# Reading a Minibinder Interface on a PTS EIIA Type-2 Domain

The surface covered here is a mixed one. A greasy patch of leucine, valine, proline and methionine side chains lies beside several acidic residues, with exposed backbone in the loops between them. The target is a PTS EIIA type-2 domain-containing protein from Bacillota, part of a family that relays phosphate during bacterial sugar uptake. The binder is a 92-residue minibinder. Structures and binding outcomes alike are computed by a model, not measured.

Target sequence: MNDTLICDELCELDLDVRSTDEFFEVMSKKAKDLGYVTEQFLSAIKKREQDYPTALPVKPYPVAIPHSDPINIVKQFIAPVRLKNAISWCEMANNDSILSVQIVFLLGFKREEGHVEILQLLLQNFQNEDTMESLLKAATKEEFLEIVKQMEGL

Starting binder sequence: MKLSEINVKIKNKNGKERAVILELLLKVIFNAFGADVKENIKAIQEVLDKNPDKATKLAELIKRKLEEIEKAGSKFDKKEFMKKLKEDVKKL

Co-folded model of the target and the binder:
Amino acid sequence: MNDTLICDELCELDLDVRSTDEFFEVMSKKAKDLGYVTEQFLSAIKKREQDYPTALPVKPYPVAIPHSDPINIVKQFIAPVRLKNAISWCEMANNDSILSVQIVFLLGFKREEGHVEILQLLLQNFQNEDTMESLLKAATKEEFLEIVKQMEGL
Amino acid sequence: MKLSEINVKIKNKNGKERAVILELLLKVIFNAFGADVKENIKAIQEVLDKNPDKATKLAELIKRKLEEIEKAGSKFDKKEFMKKLKEDVKKL
């Protein structure tokens, strides 16, 4: 049985937010209401992103992969999001660098090593520039999700 | 896709692209465990700029560490793993 962790009900196309804080507020409420995360997820993910930023300077455009400590995850998920407009996001392991991010994968895994497994699979798929261009060009949420679900290993 | 398959895709990249991908993968590993490793990443960048052939050694190190994570599963000793990883990165 190959159950995908790509979560259709947490997928957003052209989400209209102006900052990482607003992104986390919107997505945490949605994930909480749907039973994926605990009440404490919002404060935890904001703090974690502040301490360990998650934007990656991949081609053809940067991508963010925010994730929280496992204690706040009720059901595991990968939430693919395209923002309406790119927003500023600090670069992973380079706090002085700000990247302009429009594609975000919000992750919820119950074990830290599960994050390593998924994050490296995502990074590998981010090397496929045709796939990444298609994510920006998708006209519908269904098209966007289909592209994500066809990524290798996901 | 399994952790062991990463090395195949990296091998099919030119040397400069491969070095960038390996650096990103190392960032991801450190970030997943909540470690502040700016100095380790900066040191790797400098080493790979001066000695592109060391990208192969970094790839081998990363492969071993991913296999270690995969084998350990839920009994993984995060503190010892991170300590050893930081030491191994410094030795490149």

In the starting pose, binder helix 1 covers the greasy patch: Leu24, Leu25 and Val28 lie over target Pro57, Leu123, Leu56 and Leu119. Binder Asn31 hydrogen-bonds to the target backbone at Tyr52 and Pro53. At the edges, binder Lys9, Lys27 and Lys78 pair with target Glu152, Glu91 and Glu112. Each variant below is compared with the parent sequence, meaning the best design so far.

## 1. p.Ile6Leu + p.Lys9Val + p.Gly34Arg

If you make p.Ile6Leu + p.Lys9Val + p.Gly34Arg in this binder, predicted binding to the target goes down sharply. In the parent sequence, Ile6 touches target Gln120, Lys9 forms a salt bridge with Glu152, and the backbone of Gly34 hydrogen-bonds to Tyr52. The variant has no reliable modelled pose, so its new contacts cannot be read. Valine cannot replace lysine's charge, which may contribute, but the three substitutions are not separated. The parent sequence stays.

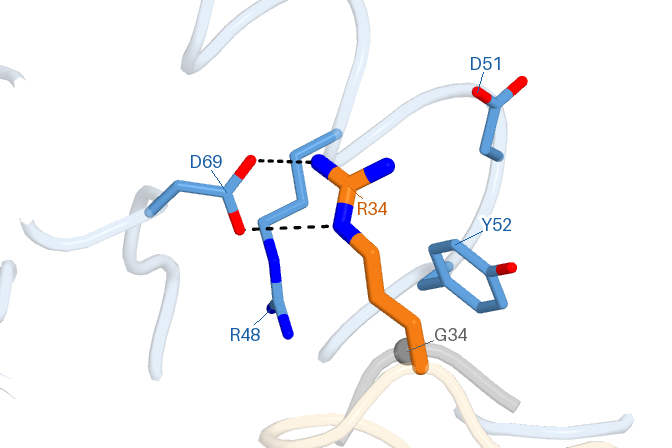
Close-up of p.Gly34Arg, old side chain gray and new one orange, with target Arg48, Asp51, Tyr52 and Asp69 in blue. In every panel, a dashed line is a polar contact in that particular model; the text goes by what most predictions agree on, which may be fewer bonds.

## 2. p.Ile21Glu + p.Leu24Tyr + p.Leu25Asp

Introducing p.Ile21Glu + p.Leu24Tyr + p.Leu25Asp into the binder lowers its predicted affinity for the target. Ile21 loses its contact with target Gln127. Tyr24 keeps Pro57, adds Val58 and a hydrogen bond to the Pro57 backbone, but gives up Leu123. Asp25 exchanges contact with Gln120 and Leu123 for a hydrogen bond to Gln120. A likely reason is that acidic side chains suit this largely greasy patch poorly, though no single substitution can be blamed. None is kept.

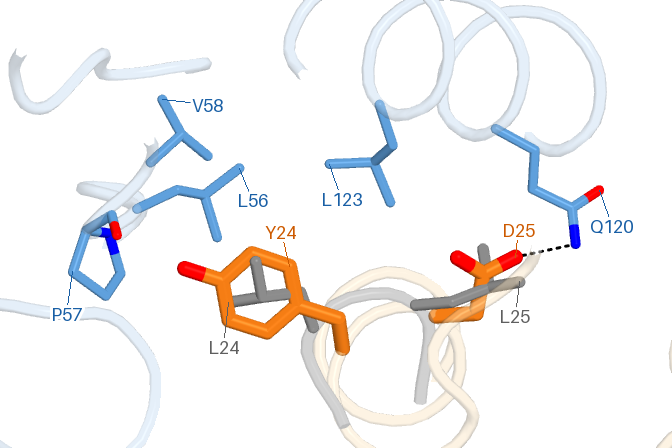
Close-up of p.Leu24Tyr and p.Leu25Asp with target Leu56, Pro57, Val58, Gln120 and Leu123.

## 3. p.Glu5Asp

Given p.Glu5Asp, the model would expect binding that is essentially unaltered. Residue 5 lies in a binder loop and has no lasting contact with the target before or after. The substitution also preserves the negative charge, so a small effect is unsurprising. The parent sequence is retained.

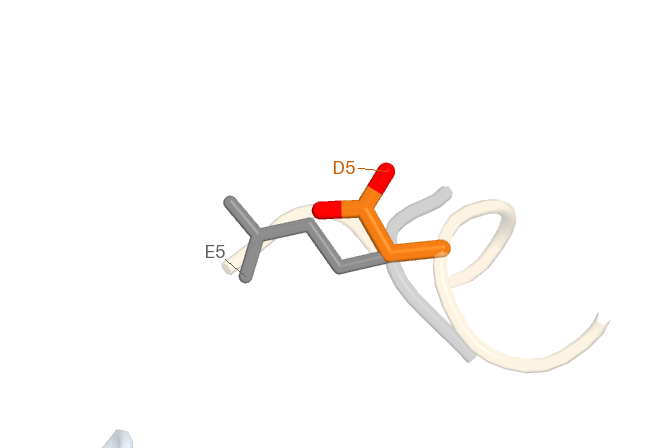
Close-up of p.Glu5Asp, with no target residue near enough to be drawn.

## 4. p.Leu3Asp + p.Lys27Val + p.Ala32Ile

With p.Leu3Asp + p.Lys27Val + p.Ala32Ile, the overall complex seems much more loosely bound in the prediction. In the parent sequence, Lys27 forms a salt bridge with target Glu91, hydrogen-bonds to the Met92 backbone and lies against Met92 and Ala93. Ala32 touches Val116, while its backbone hydrogen-bonds to Arg48. Leu3 makes only marginal contact with Gln120. The variant's pose is too uncertain to interpret. Valine cannot reproduce lysine's polar contacts, a plausible part of the loss, but the shares remain unknown. All three substitutions are dropped.

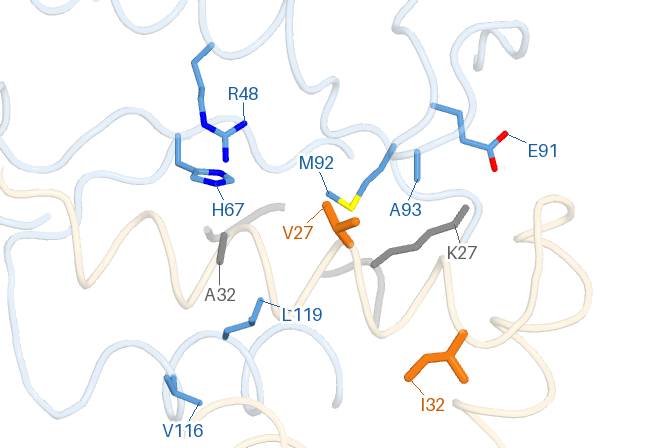
Close-up of p.Lys27Val and p.Ala32Ile with target Arg48, His67, Glu91, Met92, Ala93, Val116 and Leu119.

## 5. p.Lys78Arg

The p.Lys78Arg variant's predicted affinity for the target is maintained, at about the parent's level. Lys78, on binder helix 4, forms a salt bridge with target Glu112, and Arg78 forms one too. The shared positive charge probably explains why the exchange is tolerated. With no clear gain, Lys78 stays in the parent sequence.

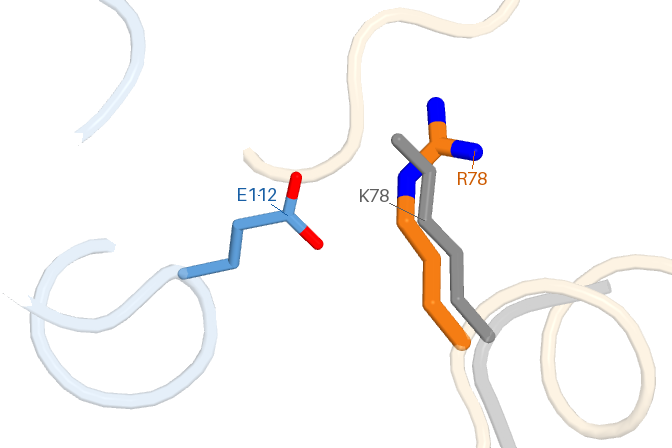
Close-up of p.Lys78Arg with target Glu112.

## 6. p.Leu24Arg

With p.Leu24Arg, the association of this binder with the target seems to improve in the prediction. Leu24 rests on target Pro57 and Leu123. Arg24 instead hydrogen-bonds to the Pro57 backbone and lies along Val58. Elsewhere, binder Arg18 gains a salt bridge with Glu152 and Val20 reaches Leu123, while Met1 and Lys9 lose contacts. Arginine may suit this edge because it combines a long chain with a polar end. Arg24 is carried forward.

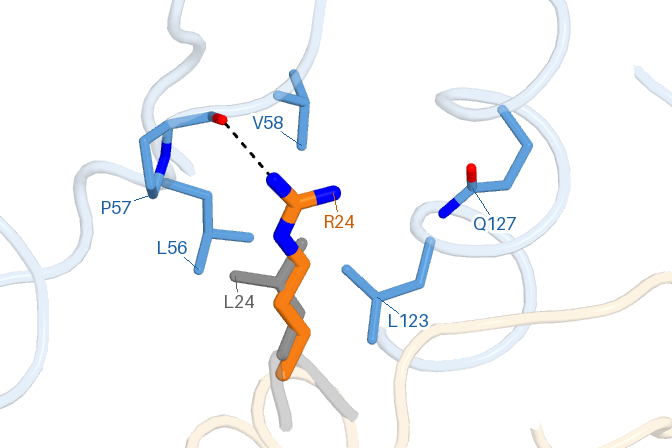
Close-up of p.Leu24Arg with target Leu56, Pro57, Val58, Leu123 and Gln127.

## 7. p.Lys78Ile

If you make p.Lys78Ile in this binder, predicted binding to the target goes down by a wide margin. Ile78 loses both the contact and the salt bridge that Lys78 makes with target Glu112. The whole pose also shifts: Arg18 leaves Glu152 and Gln124, while Lys9 takes up a salt bridge with Glu152. The missing positive charge opposite Glu112 is a reasonable explanation, consistent with the tolerated arginine at this position. Lys78 is kept.

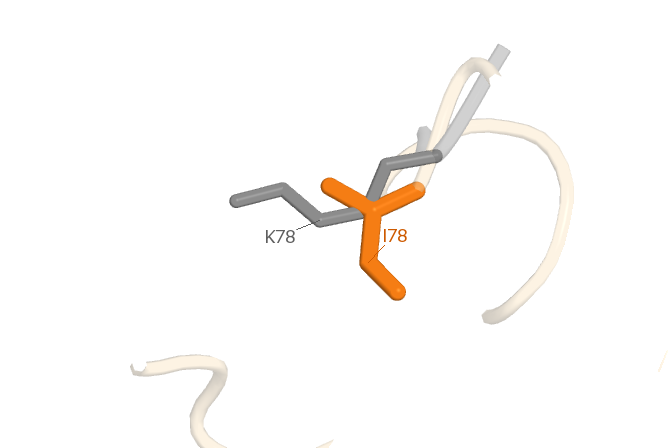
Close-up of p.Lys78Ile, the old binder laid onto the new pose, with no target residue near enough to be drawn.

## 8. p.Gly73Leu

Introducing p.Gly73Leu into the binder greatly lowers its predicted affinity for the target. Gly73 sits in a loop at the fringe of target Glu113, and Leu73 presses against that residue more fully. Meanwhile, Phe33 loses Glu112, Ile69 loses Glu113 and Glu70 loses Glu117. The bulkier side chain may crowd its neighbors, so one added contact doesn't compensate. Gly73 remains.

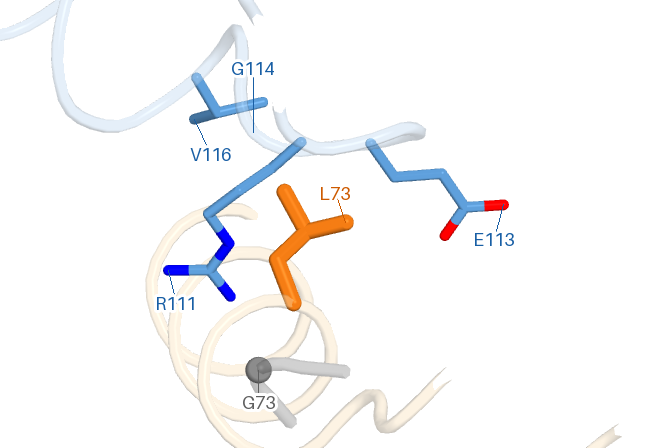
Close-up of p.Gly73Leu with target Arg111, Glu113, Gly114 and Val116.

## 9. p.Thr56Glu

Given p.Thr56Glu, the model would expect binding that is close to unaltered. Residue 56, on binder helix 3, has no steady target contact in either version. At a distance, the Ser74 backbone gains a hydrogen bond to target Arg111 and Glu70 loses contact with Glu117. A position away from the interface can plausibly accept a charge at little cost. Thr56 stays.

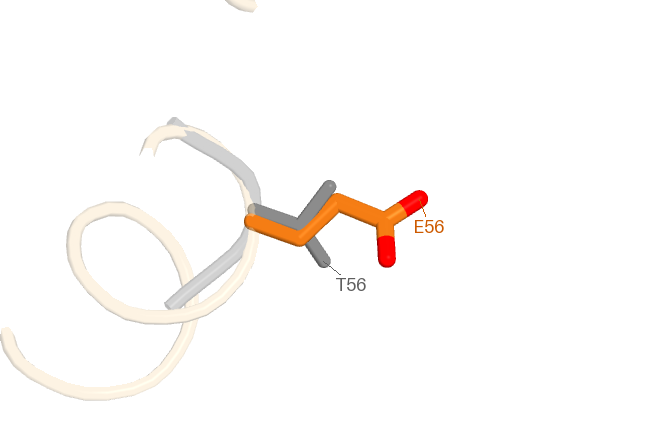
Close-up of p.Thr56Glu, with no target residue near enough to be drawn.

## 10. p.Ile10Thr

With p.Ile10Thr, the overall complex seems far more loosely bound in the prediction. Ile10, on binder strand 1, lies against target Gln124. The variant gives no dependable pose, so the fate of that contact is unknown. Threonine is smaller and more polar than isoleucine, and the loss of greasy bulk may matter here. Ile10 is retained.

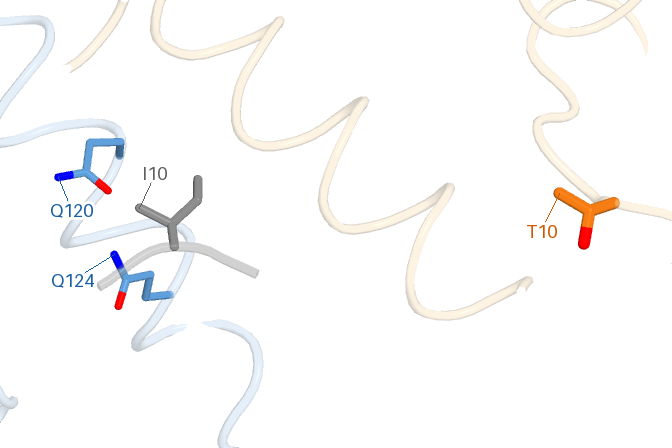
Close-up of p.Ile10Thr, the variant laid onto the earlier design's pose, with target Gln120 and Gln124.

## 11. p.Lys16Tyr

The p.Lys16Tyr variant's predicted affinity for the target is maintained, near the parent's level. Lys16 forms a salt bridge with target Glu152, and Tyr16 makes no steady contact. The pose shifts, Arg18 also leaves Glu152, and Lys9 now pairs with it. That replacement salt bridge may offset the losses. Lys16 stays in the parent sequence.

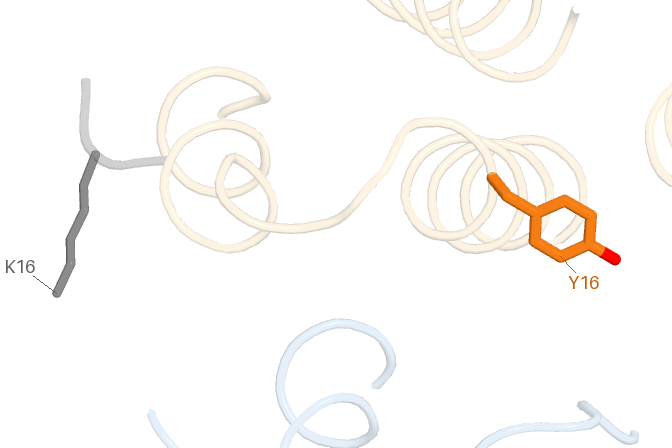
Close-up of p.Lys16Tyr, the old binder laid onto the new pose, with no target residue near enough to be drawn.

## 12. p.Ile21Gln + p.Lys27Gln + p.Ala32Tyr

With p.Ile21Gln + p.Lys27Gln + p.Ala32Tyr, the association of this binder with the target seems to improve in the prediction. Tyr32 keeps the backbone hydrogen bond to target Arg48, adds one to His115, and spreads over Phe109, His115, Val116 and Leu119. The Gln21 backbone hydrogen-bonds to Gln127, while Gln27 keeps Ala93 but loses Met92. Tyrosine's large aromatic ring probably helps fill this pocket, although the three substitutions are not tested apart. All three join Arg24 in the parent sequence.

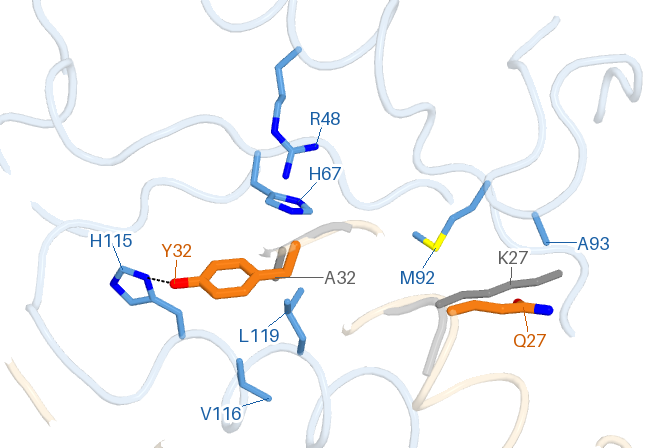
Close-up of p.Ala32Tyr and p.Lys27Gln with target Arg48, His67, Met92, Ala93, His115, Val116 and Leu119.

## 13. p.Val28Leu

If you make p.Val28Leu in this binder, predicted binding to the target goes down. Val28 touches target Leu56, Met92, Leu119 and Leu123. Leu28 keeps the last two, gains Gln120, and loses Leu56 and Met92. Arg18 also loses contacts with Gln124 and Glu152. Leucine's extra length may fit this spot less well than compact valine. Val28 is kept.

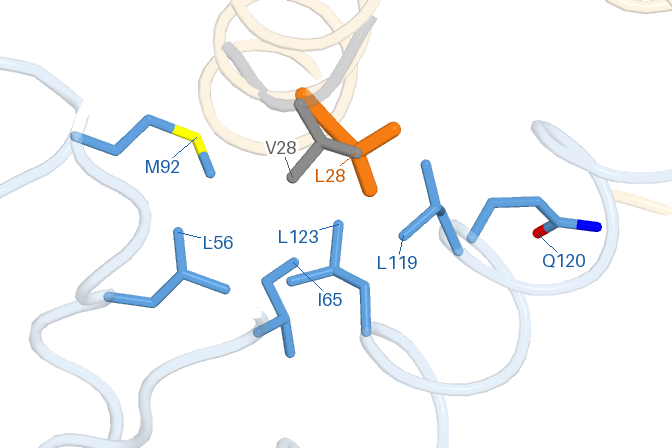
Close-up of p.Val28Leu with target Leu56, Ile65, Met92, Leu119, Gln120 and Leu123.

## 14. p.Asn31Val

Introducing p.Asn31Val into the binder drastically lowers its predicted affinity for the target. Asn31's side chain hydrogen-bonds to target Arg48 and to the backbone of Tyr52 and Pro53, and its own backbone also bonds to Arg48. No trustworthy pose emerges for Val31. Valine's side chain cannot form hydrogen bonds, which likely underlies the loss. Asn31 stays.

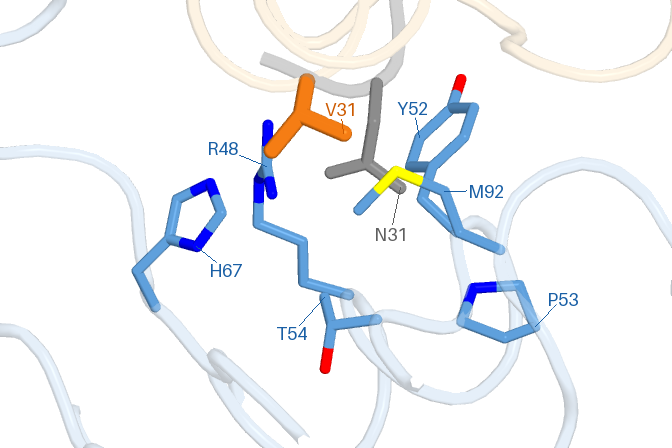
Close-up of p.Asn31Val with target Arg48, Tyr52, Pro53, Thr54, His67 and Met92.

## 15. p.Val20Leu + p.Leu25Ser + p.Ala35Tyr

Given p.Val20Leu + p.Leu25Ser + p.Ala35Tyr, the model would expect binding that is diminished. Leu20 exchanges target Leu123 for Gln120 while keeping Gln124. Ser25 gives up its greasy contact with Leu123 for a hydrogen bond to Gln120. Residue 35 only grazes Tyr52 either way. Arg18 also loses its salt bridge with Glu152. Reduced greasy contact at Leu123 may contribute, but the substitutions remain entangled. None is adopted.

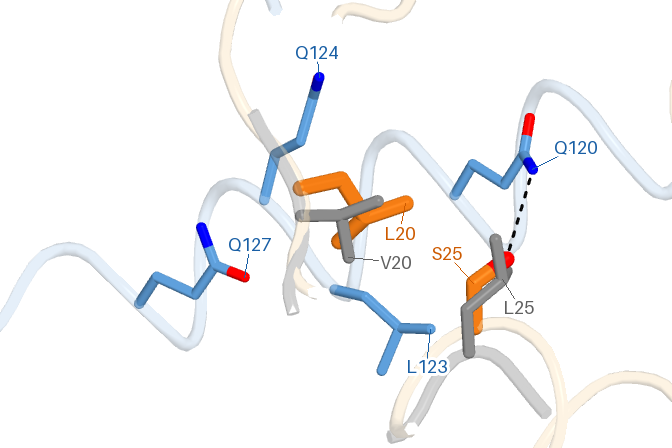
Close-up of p.Val20Leu and p.Leu25Ser with target Gln120, Leu123, Gln124 and Gln127.

## 16. p.Phe76Leu

With p.Phe76Leu, the overall complex seems more tightly bound in the prediction. Neither Phe76 nor Leu76, in a binder loop, has a steady target contact, and the only recorded change is that Val28 loses Leu56. The contacts therefore don't explain the gain. Leu76 is carried forward.

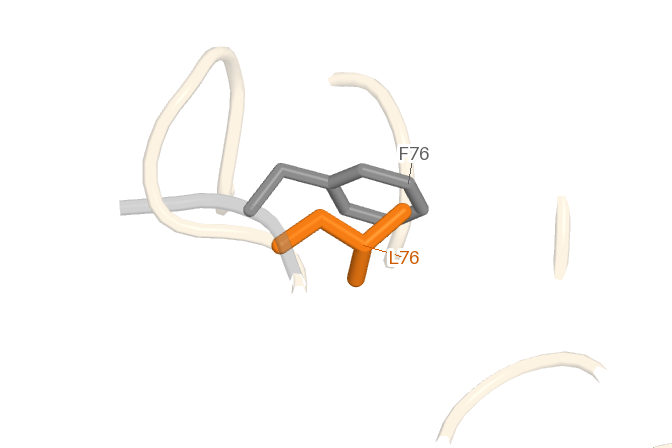
Close-up of p.Phe76Leu, with no target residue near enough to be drawn.

## 17. p.Arg18Lys + p.Arg24Tyr + p.Val28Leu

The p.Arg18Lys + p.Arg24Tyr + p.Val28Leu variant's predicted affinity for the target is decreased. Lys18 keeps the salt bridge with target Glu152 but loses hydrogen bonds to Gln124. Tyr24 gains Leu56, Val58 and a hydrogen bond to the Pro57 backbone. Leu28 retains Val28's contacts. The lost Gln124 bonds are a possible cause, though the combination assigns no blame. All three parent residues remain.

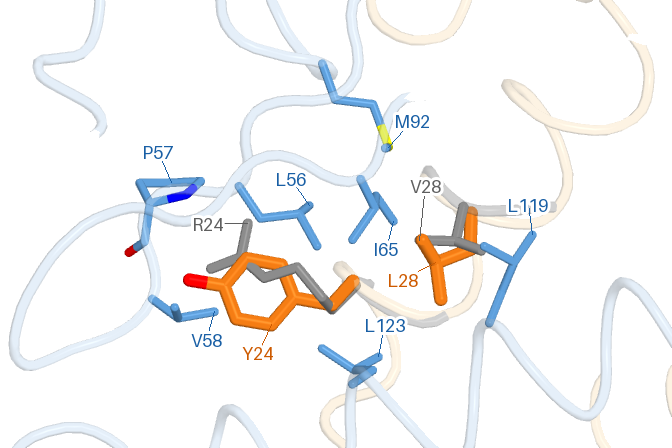
Close-up of p.Val28Leu and p.Arg24Tyr with target Leu56, Pro57, Val58, Ile65, Met92, Leu119 and Leu123.

## 18. p.Asn31Val, with Leu76 in the parent sequence

With p.Asn31Val, the association of this binder with the target seems to deteriorate severely in the prediction. This repeats an earlier substitution, now beside Leu76. Asn31 again bonds to target Arg48 and the Tyr52 and Pro53 backbone, and the variant again lacks a reliable pose. The likely reason is unchanged: valine cannot supply the side chain's hydrogen bonds. Asn31 is retained.

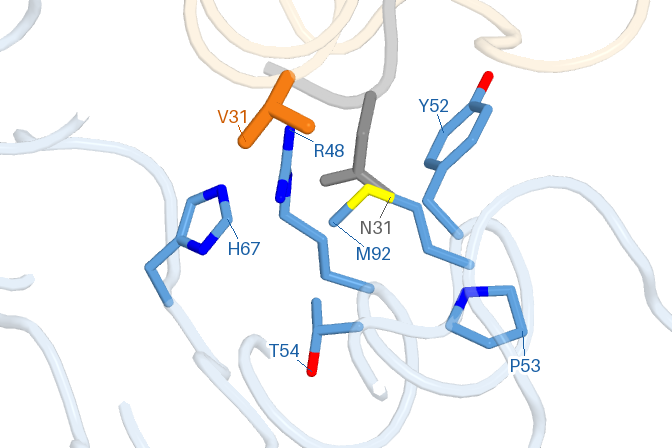
Close-up of p.Asn31Val with target Arg48, Tyr52, Pro53, Thr54, His67 and Met92.

## The best design and what this target wants

The overall best carries p.Ile21Gln + p.Leu24Arg + p.Lys27Gln + p.Ala32Tyr + p.Phe76Leu, and its predicted binding is far better than the start's.

Final binder sequence: MKLSEINVKIKNKNGKERAVQLERLLQVIFNYFGADVKENIKAIQEVLDKNPDKATKLAELIKRKLEEIEKAGSKLDKKEFMKKLKEDVKKL

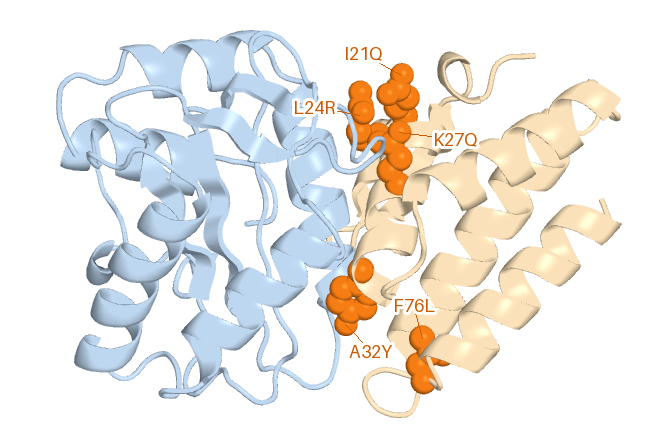
The whole final complex, target pale blue and binder pale orange, with side chains that differ from the start as orange spheres.

The predictions favor a polar anchor at binder position 31: asparagine meets target Arg48 and the Tyr52–Pro53 backbone, and valine fails in both settings. They favor arginine over leucine at 24, and a compact greasy valine at 28. Tyrosine at 32 looks promising over Phe109, Val116 and Leu119, but its benefit is not isolated from glutamine at 21 and 27.

Position 78 wants a positive charge facing target Glu112; lysine and arginine are both accepted, isoleucine is not. Arg18 and Lys16 face Glu152, though losing Lys16 alone costs little. Position 10 favors isoleucine over threonine, and position 73 favors small glycine over leucine. Acidic or small polar replacements at 25 appear only in weaker combinations, so caution is sensible there. Finally, the gain from leucine at 76 is a reminder that useful changes can lie outside the visible contacts.